# Nanobody design review: a DUF7768 domain-containing protein

A phenylalanine on one of the target's helices was the most distinctive residue of this site, lying where the nanobody's CDR1, CDR3 and framework met. The target was a DUF7768 domain-containing protein. All structures and outcomes here were computed by prediction, and none was measured at the bench.

Target sequence: MKLVYTAISKKLFYFKMHISKFVLEKDCIPLNPYMLWEYFMLDTIERDKIREANNTLVEKADELWVFGEVSDGVLAEIKLAKERQKPIKYFAVVDSKEIKEISKDEIEFEKELENTSKDEL

Starting nanobody sequence: QVQLVESGGGLVQAGGSLRLSCAASGFTSDLYAAAWFRRAPGKEREFVAAIVIVVDATFYTDSVKGRFTISRDHAKNTVSLQMNSLRPEDTAVYYCATVLLVSGRSYWGQGTRVTVSA

Folding the sequences together gives this model.
């Protein structure tokens, strides 16, 4: 089974289990940072260590799947996946229920990245 | 019944070693990750080490890097923490925790006491 790193918008934190289920239903193994770290490391680990751990998971994954809006953290993970020539897929959550694959041209950036080109995806 | 049972704690002199073990039983799905946390007297619980089982990736808090090693024994369904070059500040109750792959549910052990004397 392929290993899929799930790069997840912080707005979808409460949807994290549905995202992991979606990946499993596609016969892939999710590497989901919100499922892995949220229960173990919530308030006990510095942010830089979490970012380092997530980067390690991206490097070990076969593919990177993006869910929701792209933040600076998610963009950094996308750039790493591109550097490692890993397949990238983009998904949106529709009506807080359905996960749909979308094109990178349909992806939205969070406000702080509003001037970022989609060529970076 | 789902159970995590820690063992291997005890009293040891500074510079010594201990090996903690966490035996997982009653689980009906694969483990996603396992970790060790510790709580020193009068302090908040802190992260020590983790293993992401599906990719065999390990992570450590800075104060234990190079001294502690987390590992998994697939045949015995156990997670271990080898603790070398122990210091008095490593004194704590050590807790094993796991996360299941499918549900994402976490489970915690009852803890095992480690005391490092000067």
């Amino acid at each position: 089974m392929k290993l899929v790193y799930t790069a997840i918008s912080k707005k979808l934190f409460y949807f994290k289990m549905h995202i992991s289920k979606f990946v499993l239903e596609k016969d892939c193994i999710p590497l989901n940072p919100y499922m892995l770290w949220e229960y173990f490391m919530l308030d006990t680990i510095e942010r830089d260590k979490i970012r380092e751990a997530n980067n390690t998971l991206v490097e070990k994954a076969d593919e990177l799947w993006v869910f929701g809006e792209v933040s600076d953290g998610v963009l950094a993970e996308i750039k790493l996946a591109k550097e490692r020539q890993k397949p990238i897929k983009y998904f949106a959550v529709v009506d807080s229920k359905e996960i749909k694959e979308i094109s990178k041209d349909e992806i939205e950036f969070e406000k702080e990245l509003e001037n970022t080109s989609k060529d970076e995806l | 019944q789902v159970q995590l049972v820690e063992s291997g704690g005890g009293l040891v002199q500074a510079g010594g070693s201990l090996r903690l073990s966490c035996a997982a039983s009653g689980f009906t799905s694969d483990l996603y990750a396992a970790a060790w946390f510790r709580r020193a007297p009068g302090k908040e619980r802190e992260f020590v080490a983790a293993i992401v089982i599906v990719v065999d990736a390990t992570f450590y808090t800075d104060s234990v890097k190079g001294r502690f090693t987390i590992s998994r024994d697939h045949a015995k369904n156990t997670v271990s923490l080898q603790m070398n070059s122990l210091r008095p500040e490593d004194t704590a109750v050590y807790y094993c925790a796991t996360v299941l792959l499918v549900s994402g549910r976490s489970y915690w052990g009852q803890g095992t006491r480690v005391t490092v004397s000067a």

Numbering runs sequentially along each chain, with no antibody scheme. That phenylalanine, target F40, initially lay against binder A35, F37 and V99. Binder Y32 hydrogen-bonded to the backbone of target P30 and N32, CDR2 covered a largely hydrophobic surface including target L31, L36, W37 and L57, and binder D62 formed a salt bridge with target K49. Each mutant was built on the current lead, the best design up to that point, and compared with it.

## 1. A34M

The A34M mutant was predicted to bind about as strongly as the starting design. In CDR1, the alanine had no consistent contact with the target, and methionine only grazed target F40. The longer side chain added little to the interface, and the starting design remained the lead.

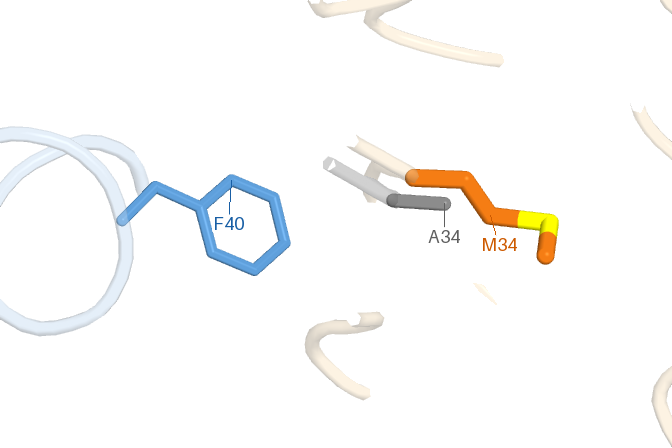
A34M beside target F40, with the old side chain in gray, the new one in orange and the target in blue. The close-ups each come from a single predicted structure, whose polar contacts are dashed; the text follows the consensus of the predictions, so the two can differ.

## 2. A97F

Against the current lead, A97F lost on predicted affinity and was dropped. At the base of CDR3, alanine had just reached target F40, whereas phenylalanine lay against Y39 and F40. Elsewhere, binder Y32 gained target L31 while binder V54 lost target I29. The ring may have made its contacts at the price of shifting the other loops.

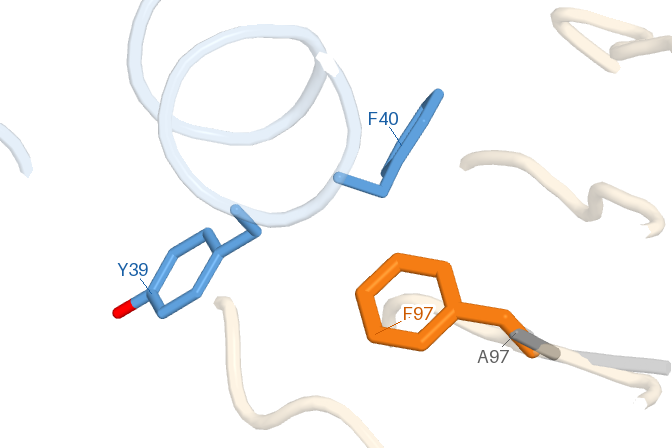
A97F with target Y39 and F40.

## 3. V52F

With V52F, modelled binding deteriorated sharply, and the lead stood. This CDR2 valine had nestled among target L36, W37 and L57. The mutant could not be placed reliably, so its contacts were unknown. An aromatic ring was plausibly too large for a space that accommodated valine.

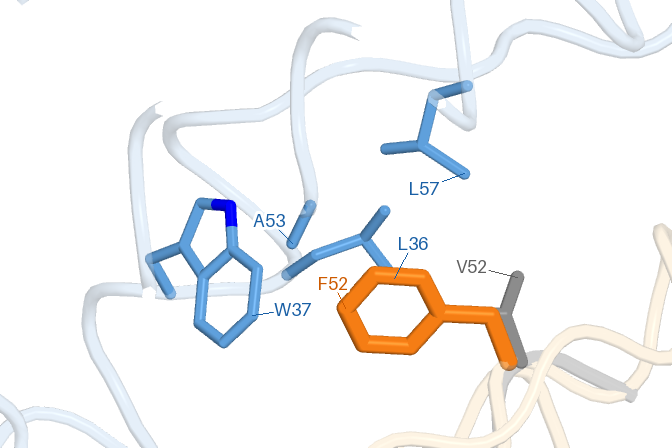
V52F with target L36, W37, A53 and L57.

## 4. V52I

When the binder carried V52I, its predicted affinity fell, so valine stayed. Isoleucine preserved valine's branching and added only one carbon, yet the position of this mutant was also uncertain. The result suggested little spare room among target L36, W37 and L57, though no dependable structure showed it.

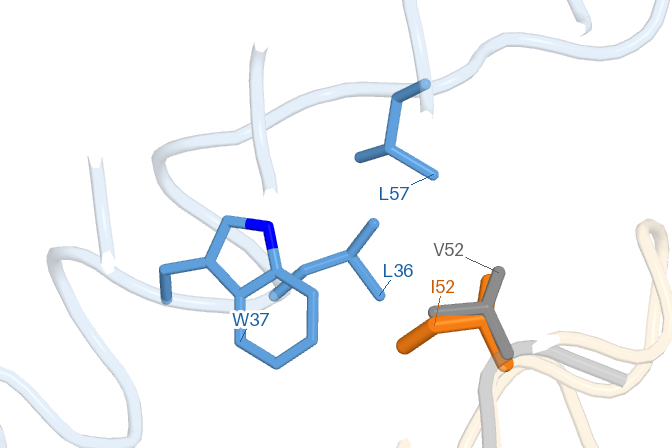
V52I with target L36, W37 and L57.

## 5. V52I and G104A

The mutant combining V52I and G104A lost predicted affinity and was set aside. This time I52 could be placed, and it met target L36, W37 and L57 just as valine had. In CDR3, G104 had brushed target M35 and Y39, while alanine brushed only M35. These small differences did not explain the loss, although it agreed with the result for V52I alone.

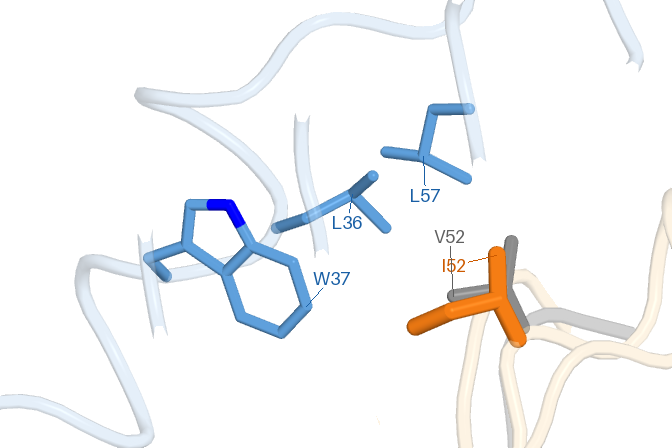
The V52I replacement beside target L36, W37 and L57.

## 6. S103V and G104Y

With S103V and G104Y in CDR3, the binder was predicted to bind less strongly than the current lead, and neither was kept. Valine gave up the serine's faint contacts with target M17 and M35. Tyrosine went well beyond glycine's light touch, resting on target M17, M35 and Y39 and hydrogen-bonding to Y39 through its own backbone. The cost could have come from either replacement, perhaps through lost loop flexibility.

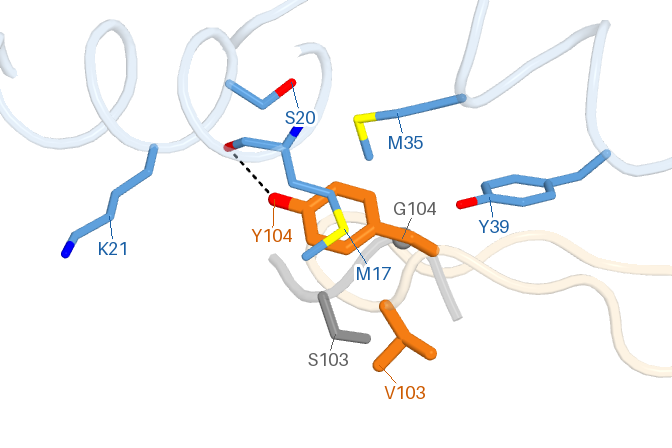
G104Y and S103V with target M17, S20, K21, M35 and Y39.

## 7. A33I

A33I won on predicted affinity and became the current lead. In CDR1, alanine had only skimmed target L36 and F40, whereas isoleucine settled against both and reached W37 as well. The larger aliphatic side chain probably filled a hydrophobic gap that a methyl group had left open.

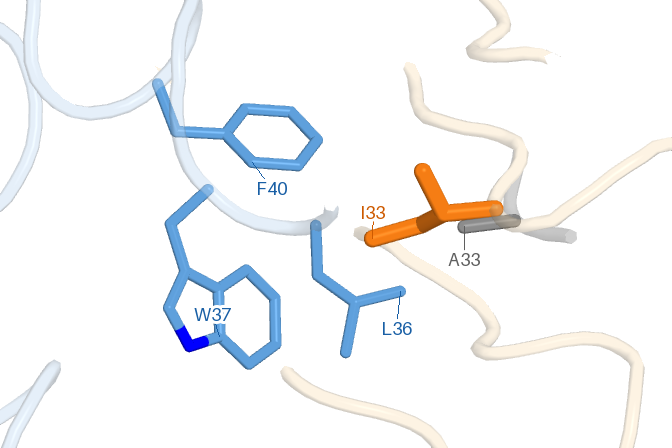
A33I with target L36, W37 and F40.

## 8. I33L and A34M

With I33L and A34M together, predicted binding improved, and both were carried forward. Leucine retained the isoleucine's contacts with target L36 and W37 but not F40, and position 34 had no stable target contact before or after. Since A34M alone had been neutral in the starting design, a better fit of leucine's shape was a reasonable guess. I33L was not tried alone, however, so the gain belonged to the pair.

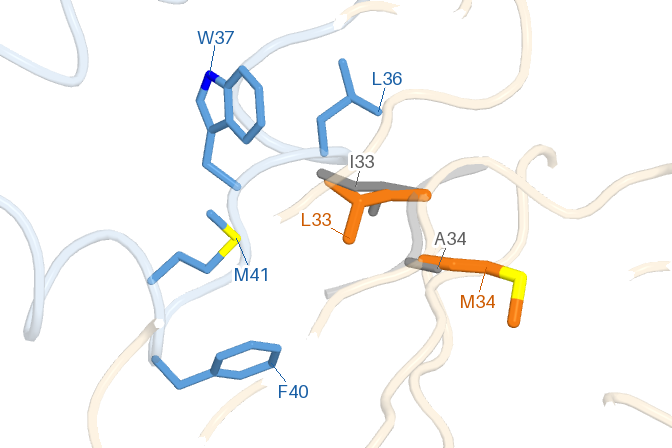
I33L and A34M with target L36, W37, F40 and M41.

## 9. R105S

The R105S mutant roughly kept its predicted affinity and did not displace the lead. Neither arginine nor serine at this CDR3 position engaged the target consistently, which probably explained why the charge was dispensable. Binder A97 and S106 gained contact with target F40, without evident benefit.

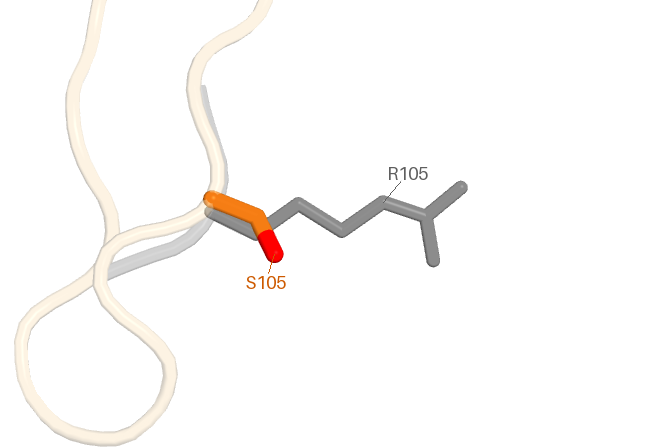
R105S, with no target residue near enough to be drawn.

## 10. G104F

The G104F mutant was predicted to bind more weakly than the current lead and was discarded. Glycine had made glancing contact with target M35 and E38, while phenylalanine spread across M17, S20, L24, P30 and M35. Meanwhile, binder L33 lost target W37. As in the tyrosine mutant, a ring here added contacts without improving the design, possibly because it disturbed the seating of neighbouring loops.

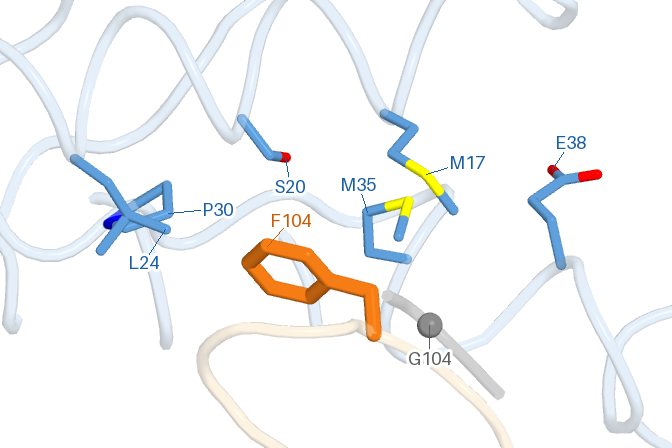
G104F with target M17, S20, L24, P30, M35 and E38.

## 11. A50F and V99M

Against the current lead, A50F with V99M lost heavily on predicted affinity, and neither was retained. In CDR2, position 50 exchanged a slight contact with target M41 for a fuller one with W37. In CDR3, V99 had by then only brushed target M35 and L36, whereas methionine leaned on M35 and Y39.

Established contacts gave way: binder Y32 lost target M35, binder L33 lost target W37, and binder V52 lost target L36. The added bulk seemed to pry apart the centre of the interface, though neither replacement could be blamed individually.

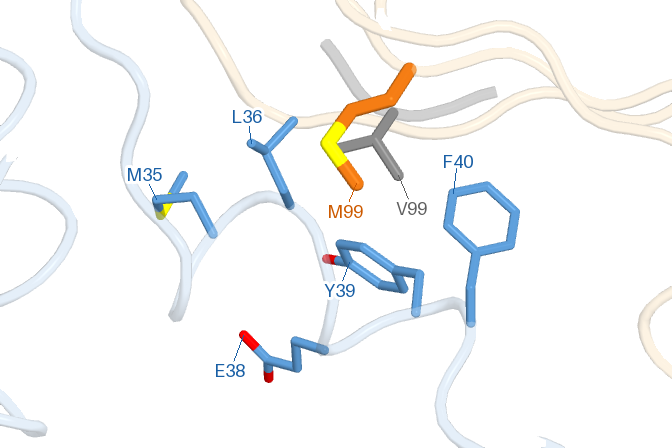
V99M with target M35, L36, E38, Y39 and F40.

## 12. L33A and L100G

For the mutant with L33A and L100G, computed binding deteriorated greatly, leaving the lead unchanged. Leucine's close fit against target L36 and W37 shrank to alanine's marginal contact with L36 and F40, and binder Y32 lost target M35. Reopening the hydrophobic gap was a likely cause. Position 100 had no lasting target contact in either form, but glycine could also have loosened CDR3.

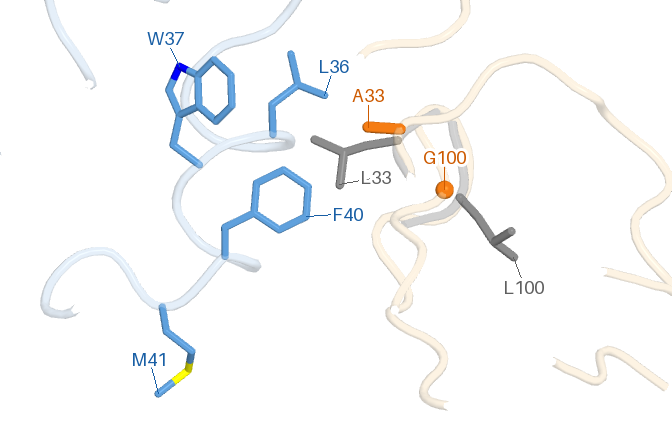
L33A and L100G with target L36, W37, F40 and M41.

## 13. M34I and V52I

When the binder carried M34I and V52I, its expected affinity fell steeply, and both were rejected. Position 34 still made no regular target contact, and I52 retained valine's partners, target L36, W37 and L57. Binder V55 lost target L3, but the contacts hardly accounted for so large a drop. Every mutant containing V52I had fared worse, and a branched residue at 34 may have added strain within the nanobody.

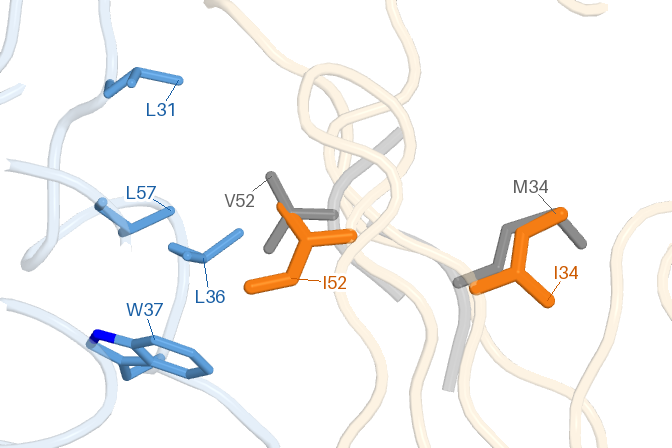
V52I and M34I with target L31, L36, W37 and L57.

## 14. L33K

The L33K mutant lost a great deal of predicted affinity, so leucine stayed. Lysine still lay along target L36 and W37 and even added a hydrogen bond to the backbone of L36. That bond probably could not repay the cost of stripping water from a charged group in such hydrophobic surroundings.

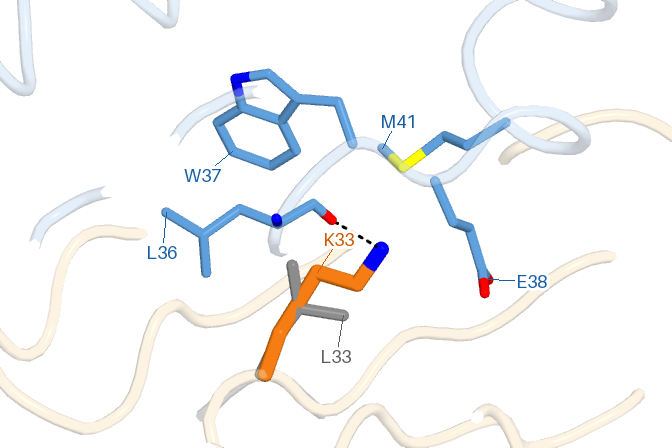
L33K with target L36, W37, E38 and M41.

## 15. Y32L

The Y32L mutant was predicted to bind far less strongly than the current lead and was not kept. The CDR1 tyrosine had hydrogen-bonded to the backbone of target P30 and N32 while resting on P30, M35 and L36. Leucine preserved only the nonpolar contacts with M35 and L36. Binder V55 also lost target L3 and L31, while binder L101 gained target I29. The tyrosine's hydrogen bonds thus appeared to help position the neighbouring loops.

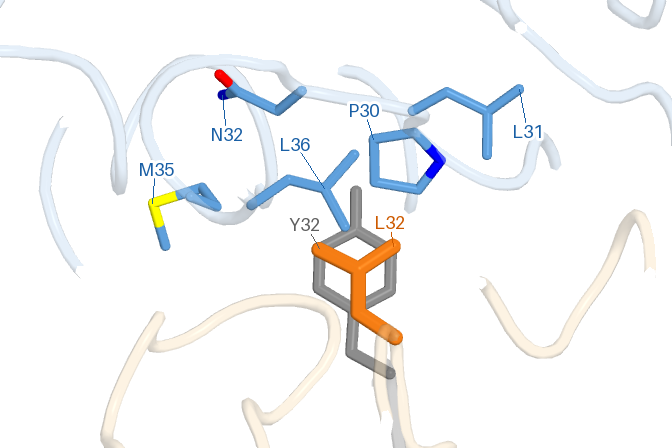
Y32L with target P30, L31, N32, M35 and L36.

## 16. G104D

G104D beat the current lead on predicted affinity and was carried forward. Aspartate traded glycine's faint contacts with target M35 and E38 for a firmer one with M17. Binder S106 gained target F40, and binder V55 lost target L3. No new salt bridge or hydrogen bond to the target explained the gain. A short polar side chain may have settled CDR3 while remaining partly in water, without the bulk of a ring.

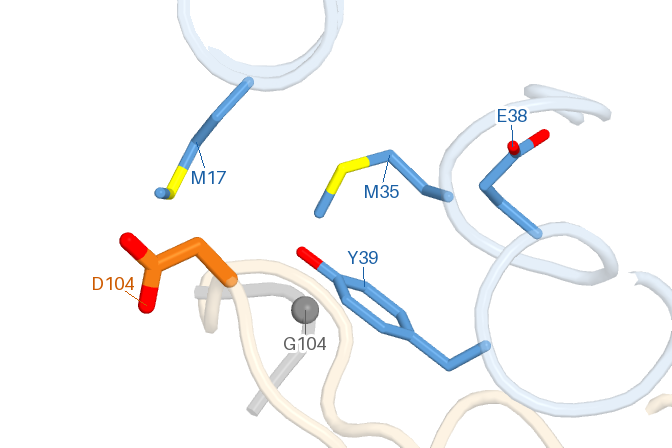
G104D with target M17, M35, E38 and Y39.

## 17. T98S and L100P

With T98S and L100P in CDR3, modelled binding deteriorated, and the lead stood. Serine lost the threonine's slight contact with target F40, and neither leucine nor proline at 100 engaged the target steadily. The contacts offered little explanation, but either proline's constrained backbone or the loss of threonine's branch could have reshaped the loop.

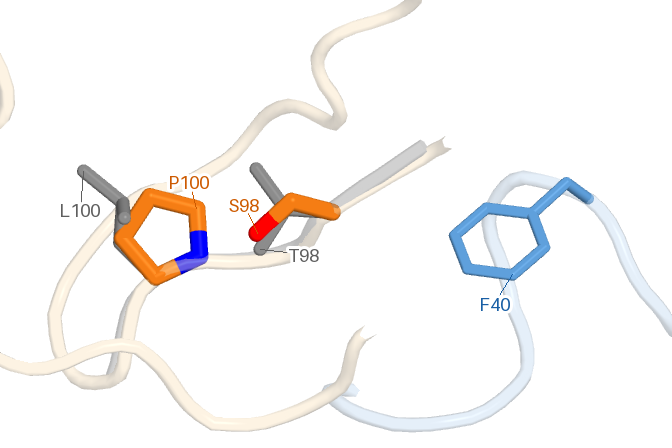
T98S and L100P with target F40.

## The final design and what the target favored

The best design overall came from mutant 16. It differed from the start by A33L, A34M and G104D, and was predicted to bind far better, with a confidently modelled interface.

Final nanobody sequence: QVQLVESGGGLVQAGGSLRLSCAASGFTSDLYLMAWFRRAPGKEREFVAAIVIVVDATFYTDSVKGRFTISRDHAKNTVSLQMNSLRPEDTAVYYCATVLLVSDRSYWGQGTRVTVSA

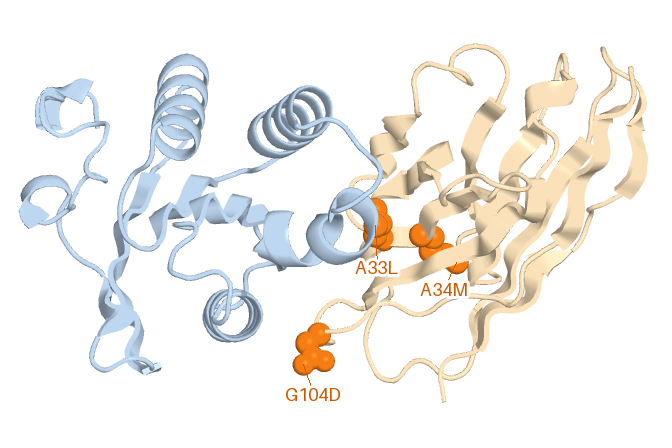
The whole final complex, with the target in pale blue, the binder in pale orange and the side chains that differ from the start as orange spheres.

The predictions favored a closely fitted hydrophobic cover over target M35, L36, W37 and F40. In the final complex, binder L33, F37, A97, V99, S106 and W108 surrounded target F40. Further out, binder V54 and V55 covered target L3, I29, L31 and K60, binder F59 met target W37, A53 and T56, and binder D62 paired with target K49. Those outer positions were never varied, so their preferences remained unknown.

Among the tested binder positions, the predictions favored tyrosine at 32 for its hydrogen bonds to the target backbone, a sizeable aliphatic residue at 33, best as leucine alongside M34, and valine at 52 against target L36, W37 and L57. Aspartate was preferred at 104, beside target M17, while position 105 accepted arginine or serine.

They disfavored lysine at 33, larger side chains at 52, and aromatic rings at 97 or 104. Added bulk at 50 and 99, and glycine or proline at 100, also fared badly, though only in paired replacements. Across the series, new contacts alone were a poor guide to predicted binding: added bulk helped where it seemed to fill a gap, and tended to hurt where contacts with target L36 and W37 were lost.